# Nanobody substitutions against ribosomal silencing factor RsfS

Target, RsfS from Spirochaeta thermophila: MEGTVKNELDVREIAEFLEDHKARDVVALDLRGISPIADFFVIATFQSEGHLRGLLGQLTTFCEEKALFPLSGTGRLSYSEWVLLDYGVLVIHLMSERLRGFYQLEKLWHEAPVIYGSSSKSS

Starting nanobody, numbered sequentially rather than by an antibody scheme: QVQLVESGGGLVQAGGSLRLSCAASGFTSEPNLTHWYRQAPGKEREWVAAINDDGDRTHYADSVKGRFTISRDNAKNTVYLQMNSLKPEDTAVYYCNVIVLSGGIWPEEYWGQGTQVTVSA

The predicted pose of the binder on its target:
């Protein structure tokens, strides 16, 4: 299907892209066989609203070059402190530092294989 | 389906106290975060405080640290904001915001109607 993440490599490249563009604590998880809702789960922390705006533009362009397009658009929550990108089998969460440390999103899936990064308590 | 009912606002003199409540229904078994926001006339809505679903993590804006306390009673599915040492600058409509993480993946955001807090000099 056009616009669908094809494999684990695409997810790793997206996670690397986020880290290369200064997102912090980038984590990618493989949920295949664990969750019926999504195959891959990416979480990253943005450092400011300006960083988020730049990151969204650059990430969207990067994904379009791979023929990946959001299925339902960009979700913005808590006055843009939490942004959801829904690519179907891949869901990307961009969170402010405040919300990232507070919500502990990746702990819900602590048993999932890690494709990229590791859980971090430092910073 | 999720419903938030805020209460406890009112008129109080500077130095006084108020306790706001946000009673929630429709998501008792799902991961969630609760925030308080406020909006003064002519200003943008600003974040005030946050509490996670089991109540062991809290966070405050610098402007309210030491004066406001967020807490929750999960038996009543209610989050509270205790506001002490109130200042005229705290005058605003206060909003309860809940983010529910459906299926552990999909955040859904809900807002209450707001409750007016007015602090007179």
């Amino acid at each position: 299907m056009e616009g669908t993440v094809k494999n684990e490599l695409d997810v790793r490249e997206i996670a690397e892209f986020l880290e290369d563009h200064k997102a912090r604590d980038v984590v990618a998880l493989d949920l295949r066989g664990i969750s019926p809702i999504a195959d891959f789960f990416v979480i990253a922390t943005f450092q400011s609203e300006g960083h988020l705006r730049g990151l969204l533009g650059q990430l969207t362009t990067f994904c379009e070059e791979k023929a990946l397009f959001p299925l339902s658009g960009t979700g913005r929550l808590s006055y843009s402190e939490w942004v959801l990108l829904d690519y179907g089998v891949l869901v990307i969460h961009l969170m402010s530092e405040r919300l990232r440390g507070f919500y502990q999103l990746e702990k819900l899936w602590h048993e999932a294989p890690v494709i990229y990064g590791s859980s971090s308590k430092s910073s | 389906q999720v419903q938030l009912v805020e209460s406890g606002g009112g008129l109080v003199q500077a130095g006084g106290s108020l306790r706001l409540s946000c009673a929630a229904s429709g998501f008792t078994s799902e991961p969630n975060l609760t925030h308080w926001y406020r909006q003064a006339p002519g200003k943008e809505r600003e974040w005030v405080a946050a509490i996670n679903d089991d109540g062991d993590r809290t966070h405050y804006a610098d402007s309210v640290k030491g004066r406001f306390t967020i807490s929750r009673d999960n038996a009543k599915n209610t989050v509270y904001l205790q506001m002490n040492s109130l200042k005229p600058e705290d005058t605003a409509v206060y909003y309860c915001n809940v983010i529910v993480l459906s299926g552990g993946i999909w955040p859904e955001e809900y807002w209450g109607q707001g409750t007016q807090v007015t602090v007179s000099a």

All structures and binding changes here are computed predictions, not measurements.

## Leu101Glu, Gly103Asn, Glu109Arg

Q: By your best estimate, do Leu101Glu, Gly103Asn and Glu109Arg strengthen, weaken or preserve binding?

A: They weaken it greatly, by this estimate, and the starting design stays. No reliable pose emerges for this CDR3 candidate. Leu101 normally nestles among target Trp82, Tyr103 and Leu105, where burying a charge is probably costly. Glu109's hydrogen bond to the target's Ser78 backbone may also suffer.

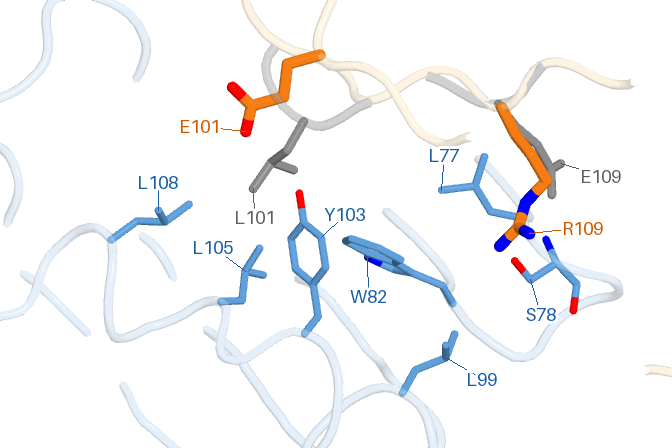
Glu109Arg and Leu101Glu laid onto the earlier pose near target Ser78, Trp82 and Leu105, with old side chains gray, new ones orange and target residues blue. Throughout, dashed lines are the polar contacts of just the one model drawn; some don't hold up in repeat predictions, and the text doesn't count them.

## Thr58Asp, Asn97Leu, Ile99Val

Q: Assume Thr58Asp, Asn97Leu and Ile99Val are introduced. Is binding predicted to drop?

A: Yes, it is predicted to drop, and the candidate cannot be placed with confidence. Thr58 in CDR2 and Asn97 in CDR3 contribute little direct contact. Ile99, however, rests against target Leu77 and Trp82, and the shorter valine may underfill that space.

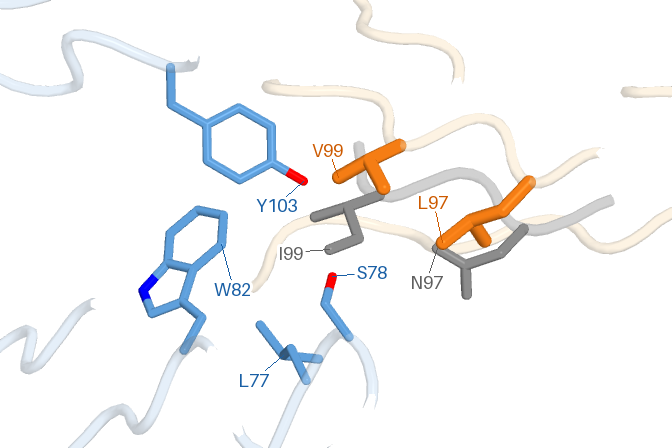
Ile99Val and Asn97Leu, with target Leu77, Trp82 and Tyr103.

## Ile105Val, Pro107Arg, Glu109Asp

Q: Is predicted binding increased, decreased or unchanged by Ile105Val, Pro107Arg and Glu109Asp?

A: Decreased, with the pose uncertain. In CDR3, Ile105 meets target Leu31, Val91 and Trp109, while Pro107 sits against Leu77, Trp82, Leu84 and His93. A long, charged arginine seems ill suited to that largely nonpolar strand surface, and shortening positions 105 and 109 may add to the loss.

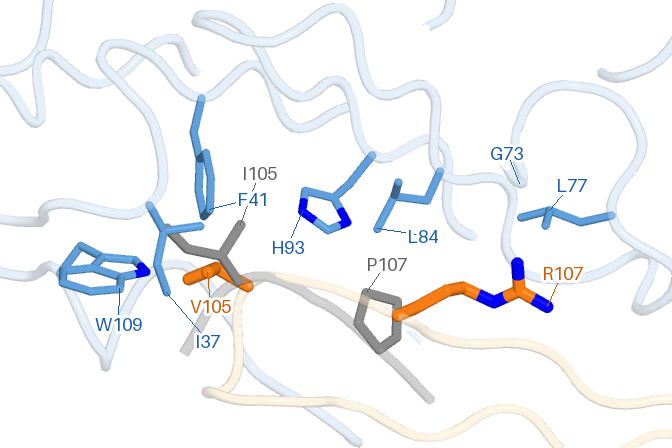
Ile105Val and Pro107Arg, with target Leu77, Leu84, His93 and Trp109.

## Leu33Ile, His59Phe

Q: If the running best acquires Leu33Ile and His59Phe, which way is binding expected to move?

A: Upward, most likely, and both are carried forward. Position 33 in CDR1 keeps its contacts with target Phe102 and Tyr103. Position 59 in CDR2 shifts from target Arg98 to Phe102, which binder His35 and Trp47 now also touch, while Arg57 stops resting against it. A better aromatic enclosure of this helix residue may explain the gain.

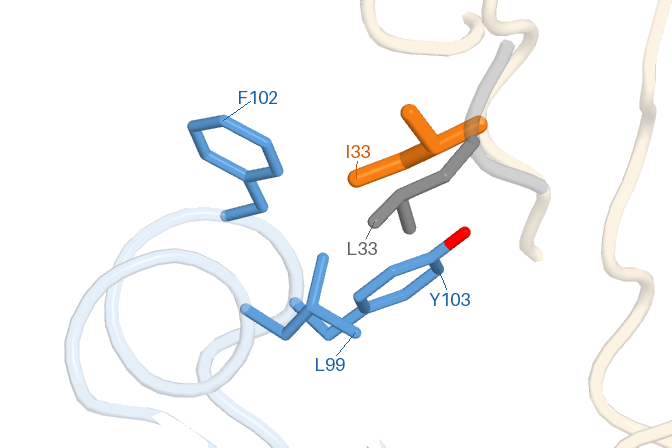
Leu33Ile beside target Phe102 and Tyr103.

## Ile33Leu, Phe59His, Gly103Leu

Q: Would the Ile33Leu, Phe59His, Gly103Leu candidate hurt the binder's modelled grip?

A: Yes, it is predicted to weaken binding sharply. Both reverted residues still touch target Phe102, but binder His35 and Trp47 lose it, and His35 loses a hydrogen bond to target Tyr103. Leu103 in CDR3 gains contact with target Ile37, apparently without compensating.

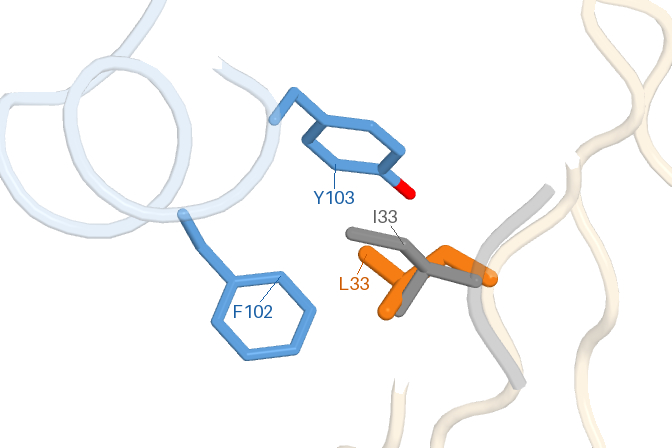
Ile33Leu beside target Phe102 and Tyr103.

## Ile33Leu, Arg57Gly, Ile99Pro, Glu109Asn

Q: What is your estimate for binding with Ile33Leu, Arg57Gly, Ile99Pro and Glu109Asn?

A: Much weaker, by this estimate, with no dependable pose. Glycine cannot reproduce the hydrogen bonds from Arg57 in CDR2 to the backbone of target Gly101 and Phe102. Proline may also distort CDR3 where Ile99 meets target Leu77, Trp82 and Tyr103.

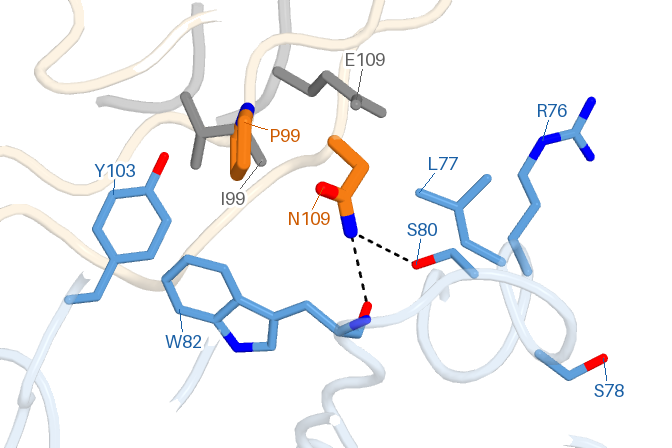
Ile99Pro and Glu109Asn, with target Leu77, Ser78 and Trp82.

## Arg57Met, Phe59Gly, Leu101Ile, Gly104Ala

Q: Assume Arg57Met, Phe59Gly, Leu101Ile and Gly104Ala are introduced. Is binding predicted to fall?

A: Yes, it is predicted to fall. Met57 trades hydrogen bonds for nonpolar contact with target Phe102, Gly59 only grazes that ring, and binder His35 and Trp47 leave it. In CDR3, Ile101 swaps target Leu105 for Tyr103, and position 104 loses its backbone hydrogen bond to target Trp109. New hydrogen bonds to target Arg98 seemingly cannot offset these losses.

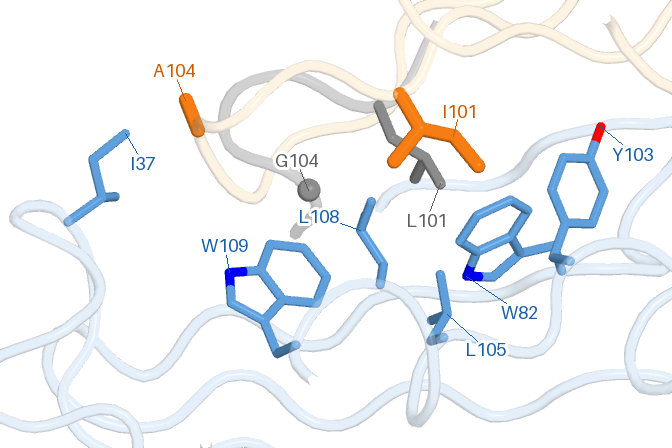
Leu101Ile and Gly104Ala, with target Trp82, Tyr103 and Trp109.

## Arg57Thr, Pro107Leu

Q: How would you classify the predicted effect of Arg57Thr and Pro107Leu on binding?

A: Greatly decreased, and the pose is unresolved. Threonine is probably too short to reach the target backbone as Arg57 does. Leucine keeps position 107 nonpolar but gives up proline's compact, rigid ring, which may shape CDR3 against target Trp82 and Leu84.

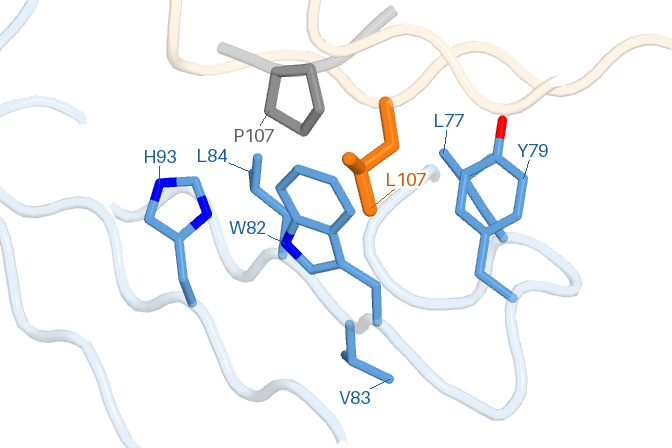
Pro107Leu, with target Leu77, Trp82, Leu84 and His93.

## Ser102Lys, Gly104Arg, Trp106Tyr

Q: Suppose the running best acquires Ser102Lys, Gly104Arg and Trp106Tyr. Where does predicted binding go?

A: Upward, most likely, and all three CDR3 substitutions are kept. Arg104 retains glycine's backbone hydrogen bond to target Trp109, lies along Leu108 and Trp109, hydrogen-bonds to the Leu108 backbone and forms a salt bridge with Glu111. Its long stem and charged tip make it the likeliest contributor. Tyr106 exchanges target Leu84 and Asp86 for Ile37 while keeping Val91, and Lys102 finds no lasting partner.

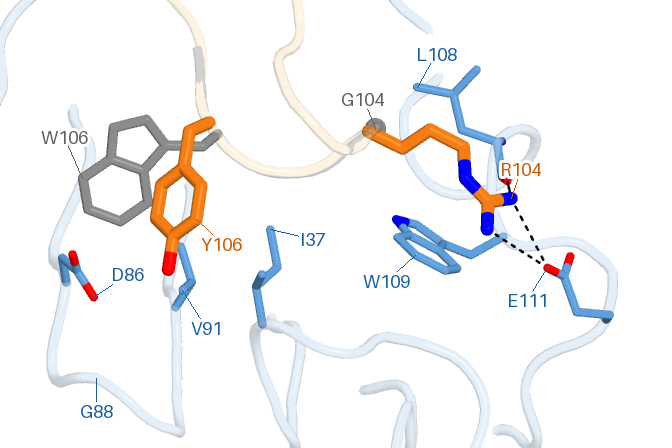
Gly104Arg and Trp106Tyr, with target Ile37, Val91, Leu108, Trp109 and Glu111.

## Pro31Phe, Ile33Ala, Gly103Leu, Tyr106Phe

Q: Would Pro31Phe, Ile33Ala, Gly103Leu and Tyr106Phe loosen the predicted hold on the target?

A: Yes, they are expected to weaken binding. Phe31 in CDR1 adds contact with target Tyr103, Leu103 reaches target Ile37, and positions 33 and 106 keep their partners. The contacts explain little, although alanine offers target Phe102 less surface and framework Trp47 loses touch with that ring.

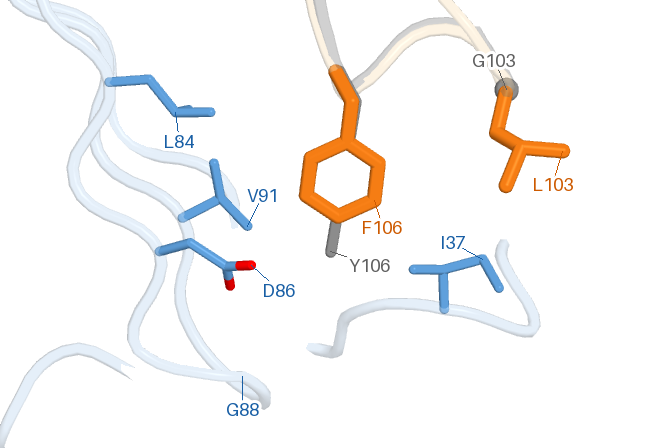
Tyr106Phe and Gly103Leu, with target Ile37 and Val91.

## Ile33Ala, Gly103Ser, Arg104Met, Tyr106Phe

Q: Would you estimate that Ile33Ala, Gly103Ser, Arg104Met and Tyr106Phe strengthen, weaken or preserve binding?

A: They weaken it, by this estimate. Met104 still lies along target Leu108 and Trp109 but lacks the Glu111 salt bridge and the hydrogen bond to Leu108. Phe106 adds target Leu84 and Asp86, and Ser103 changes little. With Ala33 present, binder Trp47 again loses target Phe102, so the cost may be shared between sites.

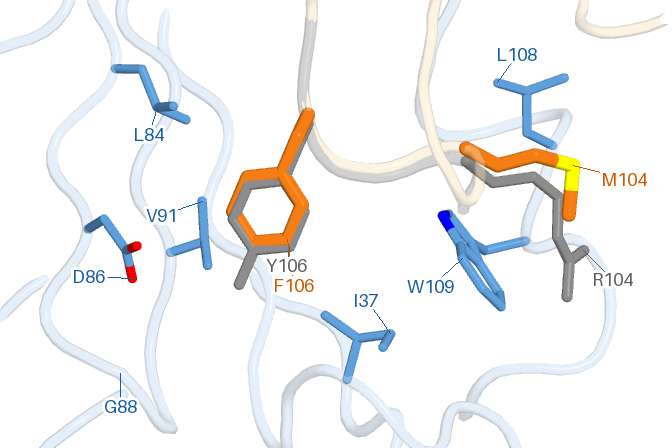
Tyr106Phe and Arg104Met, with target Leu84, Val91, Leu108 and Trp109.

## Phe59His, Leu101Ile

Q: Assume Phe59His and Leu101Ile are introduced. Is binding predicted to drop?

A: Yes, a drop is predicted. His59 still meets target Phe102, and Ile101 still meets Trp82 and Leu105, though binder Ile105 loses target Phe41. These contacts give no clear cause, but the more polar histidine may be a poorer partner for Phe102.

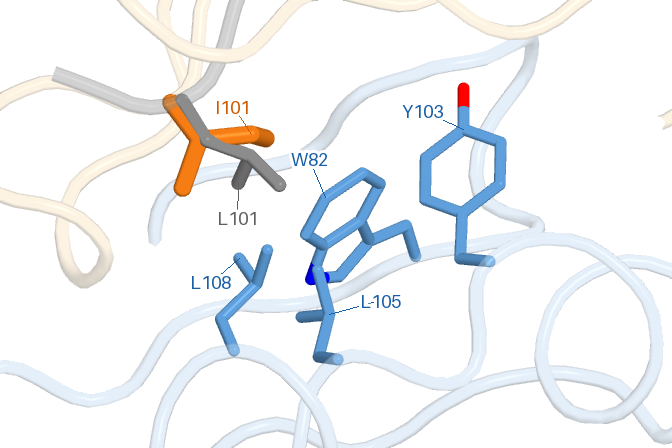
Leu101Ile, with target Trp82 and Leu105.

## Arg104Phe, Ile105Leu, Pro107Ser

Q: Classify predicted binding after Arg104Phe, Ile105Leu and Pro107Ser: increased, decreased or unchanged?

A: Decreased by a wide margin, with no trustworthy pose. The candidate removes Arg104's charge and Pro107's rigidity together. It also changes the branching of Ile105, which fits among target Leu31, Ile37, Phe41, Val91 and Trp109. Any of these could unseat CDR3.

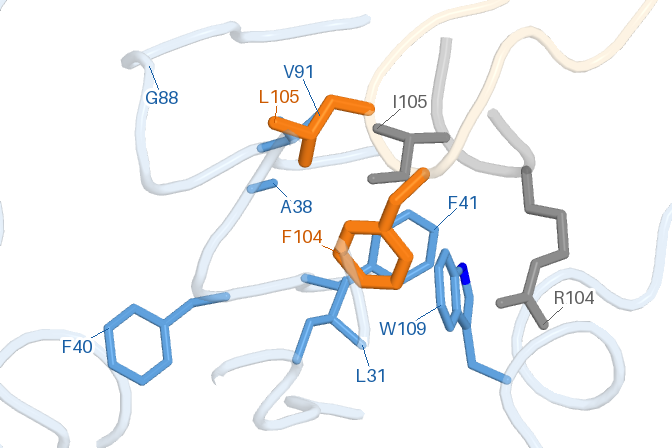
Arg104Phe and Ile105Leu laid onto the earlier pose near target Phe41, Val91 and Trp109.

## Glu30Asp, Asn52Asp, Leu101Ile, Gly103Tyr

Q: If the running best takes on Glu30Asp, Asn52Asp, Leu101Ile and Gly103Tyr, which way should modelled binding move?

A: Upward, most likely, and all four are carried forward. Ile101 adds target Tyr103 and Leu108 to Trp82 and Leu105. The binder's new Tyr103 leans on target Ile37, which glycine only brushed, and Ile33 gains a backbone hydrogen bond to target Tyr103. Asp30 in CDR1 and Asp52 in CDR2 make no persistent contact. Fuller packing may help, but Leu101Ile also appears in weaker candidates, so its value is unclear.

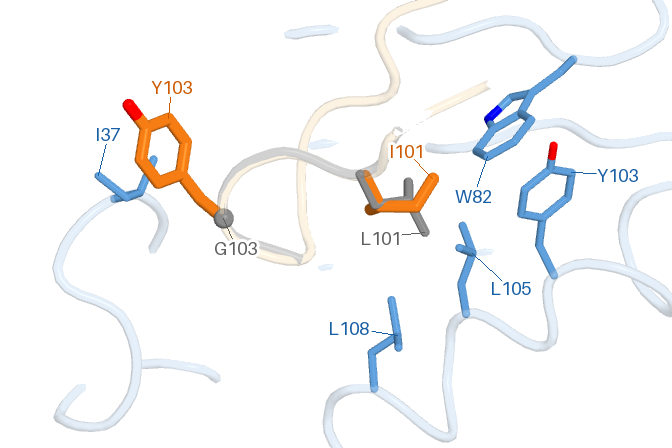
Leu101Ile and Gly103Tyr, with target Ile37, Trp82, Tyr103 and Leu108.

## Ile33Phe, Arg104Phe

Q: Would the Ile33Phe, Arg104Phe candidate hurt the binder's computed grip?

A: Yes, it is predicted to weaken binding. Phe104 covers target Leu108 and Trp109 but, like methionine, forfeits the Glu111 salt bridge and the hydrogen bond to Leu108. Phe33 loses the backbone hydrogen bond to target Tyr103, and binder Pro31, Trp47 and Ile99 shed contacts, suggesting that the larger ring fits awkwardly.

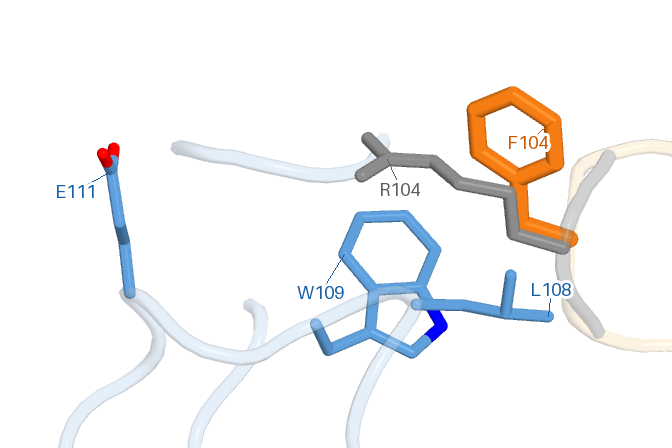
Arg104Phe, with target Leu108, Trp109 and Glu111.

## The resulting design

The overall best carries Glu30Asp, Leu33Ile, Asn52Asp, His59Phe, Leu101Ile, Ser102Lys, Gly103Tyr, Gly104Arg and Trp106Tyr. It is predicted to bind far better than the start, with a confidently modelled interface.

Final sequence: QVQLVESGGGLVQAGGSLRLSCAASGFTSDPNITHWYRQAPGKEREWVAAIDDDGDRTFYADSVKGRFTISRDNAKNTVYLQMNSLKPEDTAVYYCNVIVIKYRIYPEEYWGQGTQVTVSA

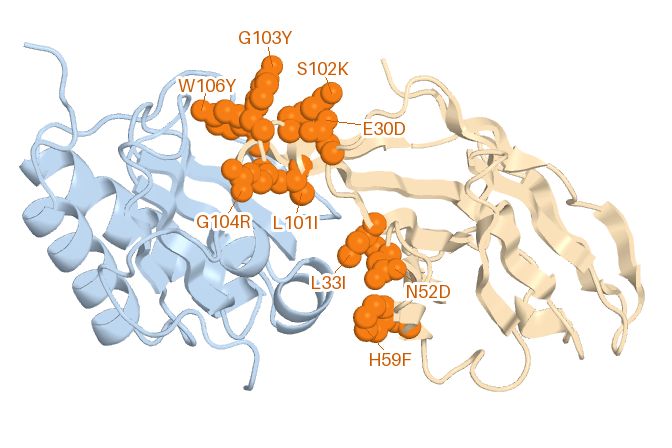
The whole final complex, with the target pale blue, the binder pale orange and side chains that differ from the start as orange spheres.

## What RsfS wants from a binder

Because substitutions come in groups, each preference is an inference. Around target Phe102 and Tyr103, the predictions favor a medium, branched Ile33 and an aromatic Phe59, supported by His35 and Trp47, with Arg57 reaching the helix backbone.

In CDR3, they favor aliphatic residues at 99 and 101 beside target Trp82, isoleucine at 105 near Val91, and proline at 107 against the strands. Tyrosines at 103 and 106 cover target Ile37, while Arg104 combines nonpolar contact with a salt bridge to target Glu111. Glu109 holds target Ser78, and framework Tyr37, Arg45 and Trp111 surround target Tyr79.

The predictions disfavor candidates that put a charge at 101, replace Pro107, Ile99, Arg57 or Glu109, shrink or enlarge Ile33, or exchange Arg104 for a purely hydrophobic side chain.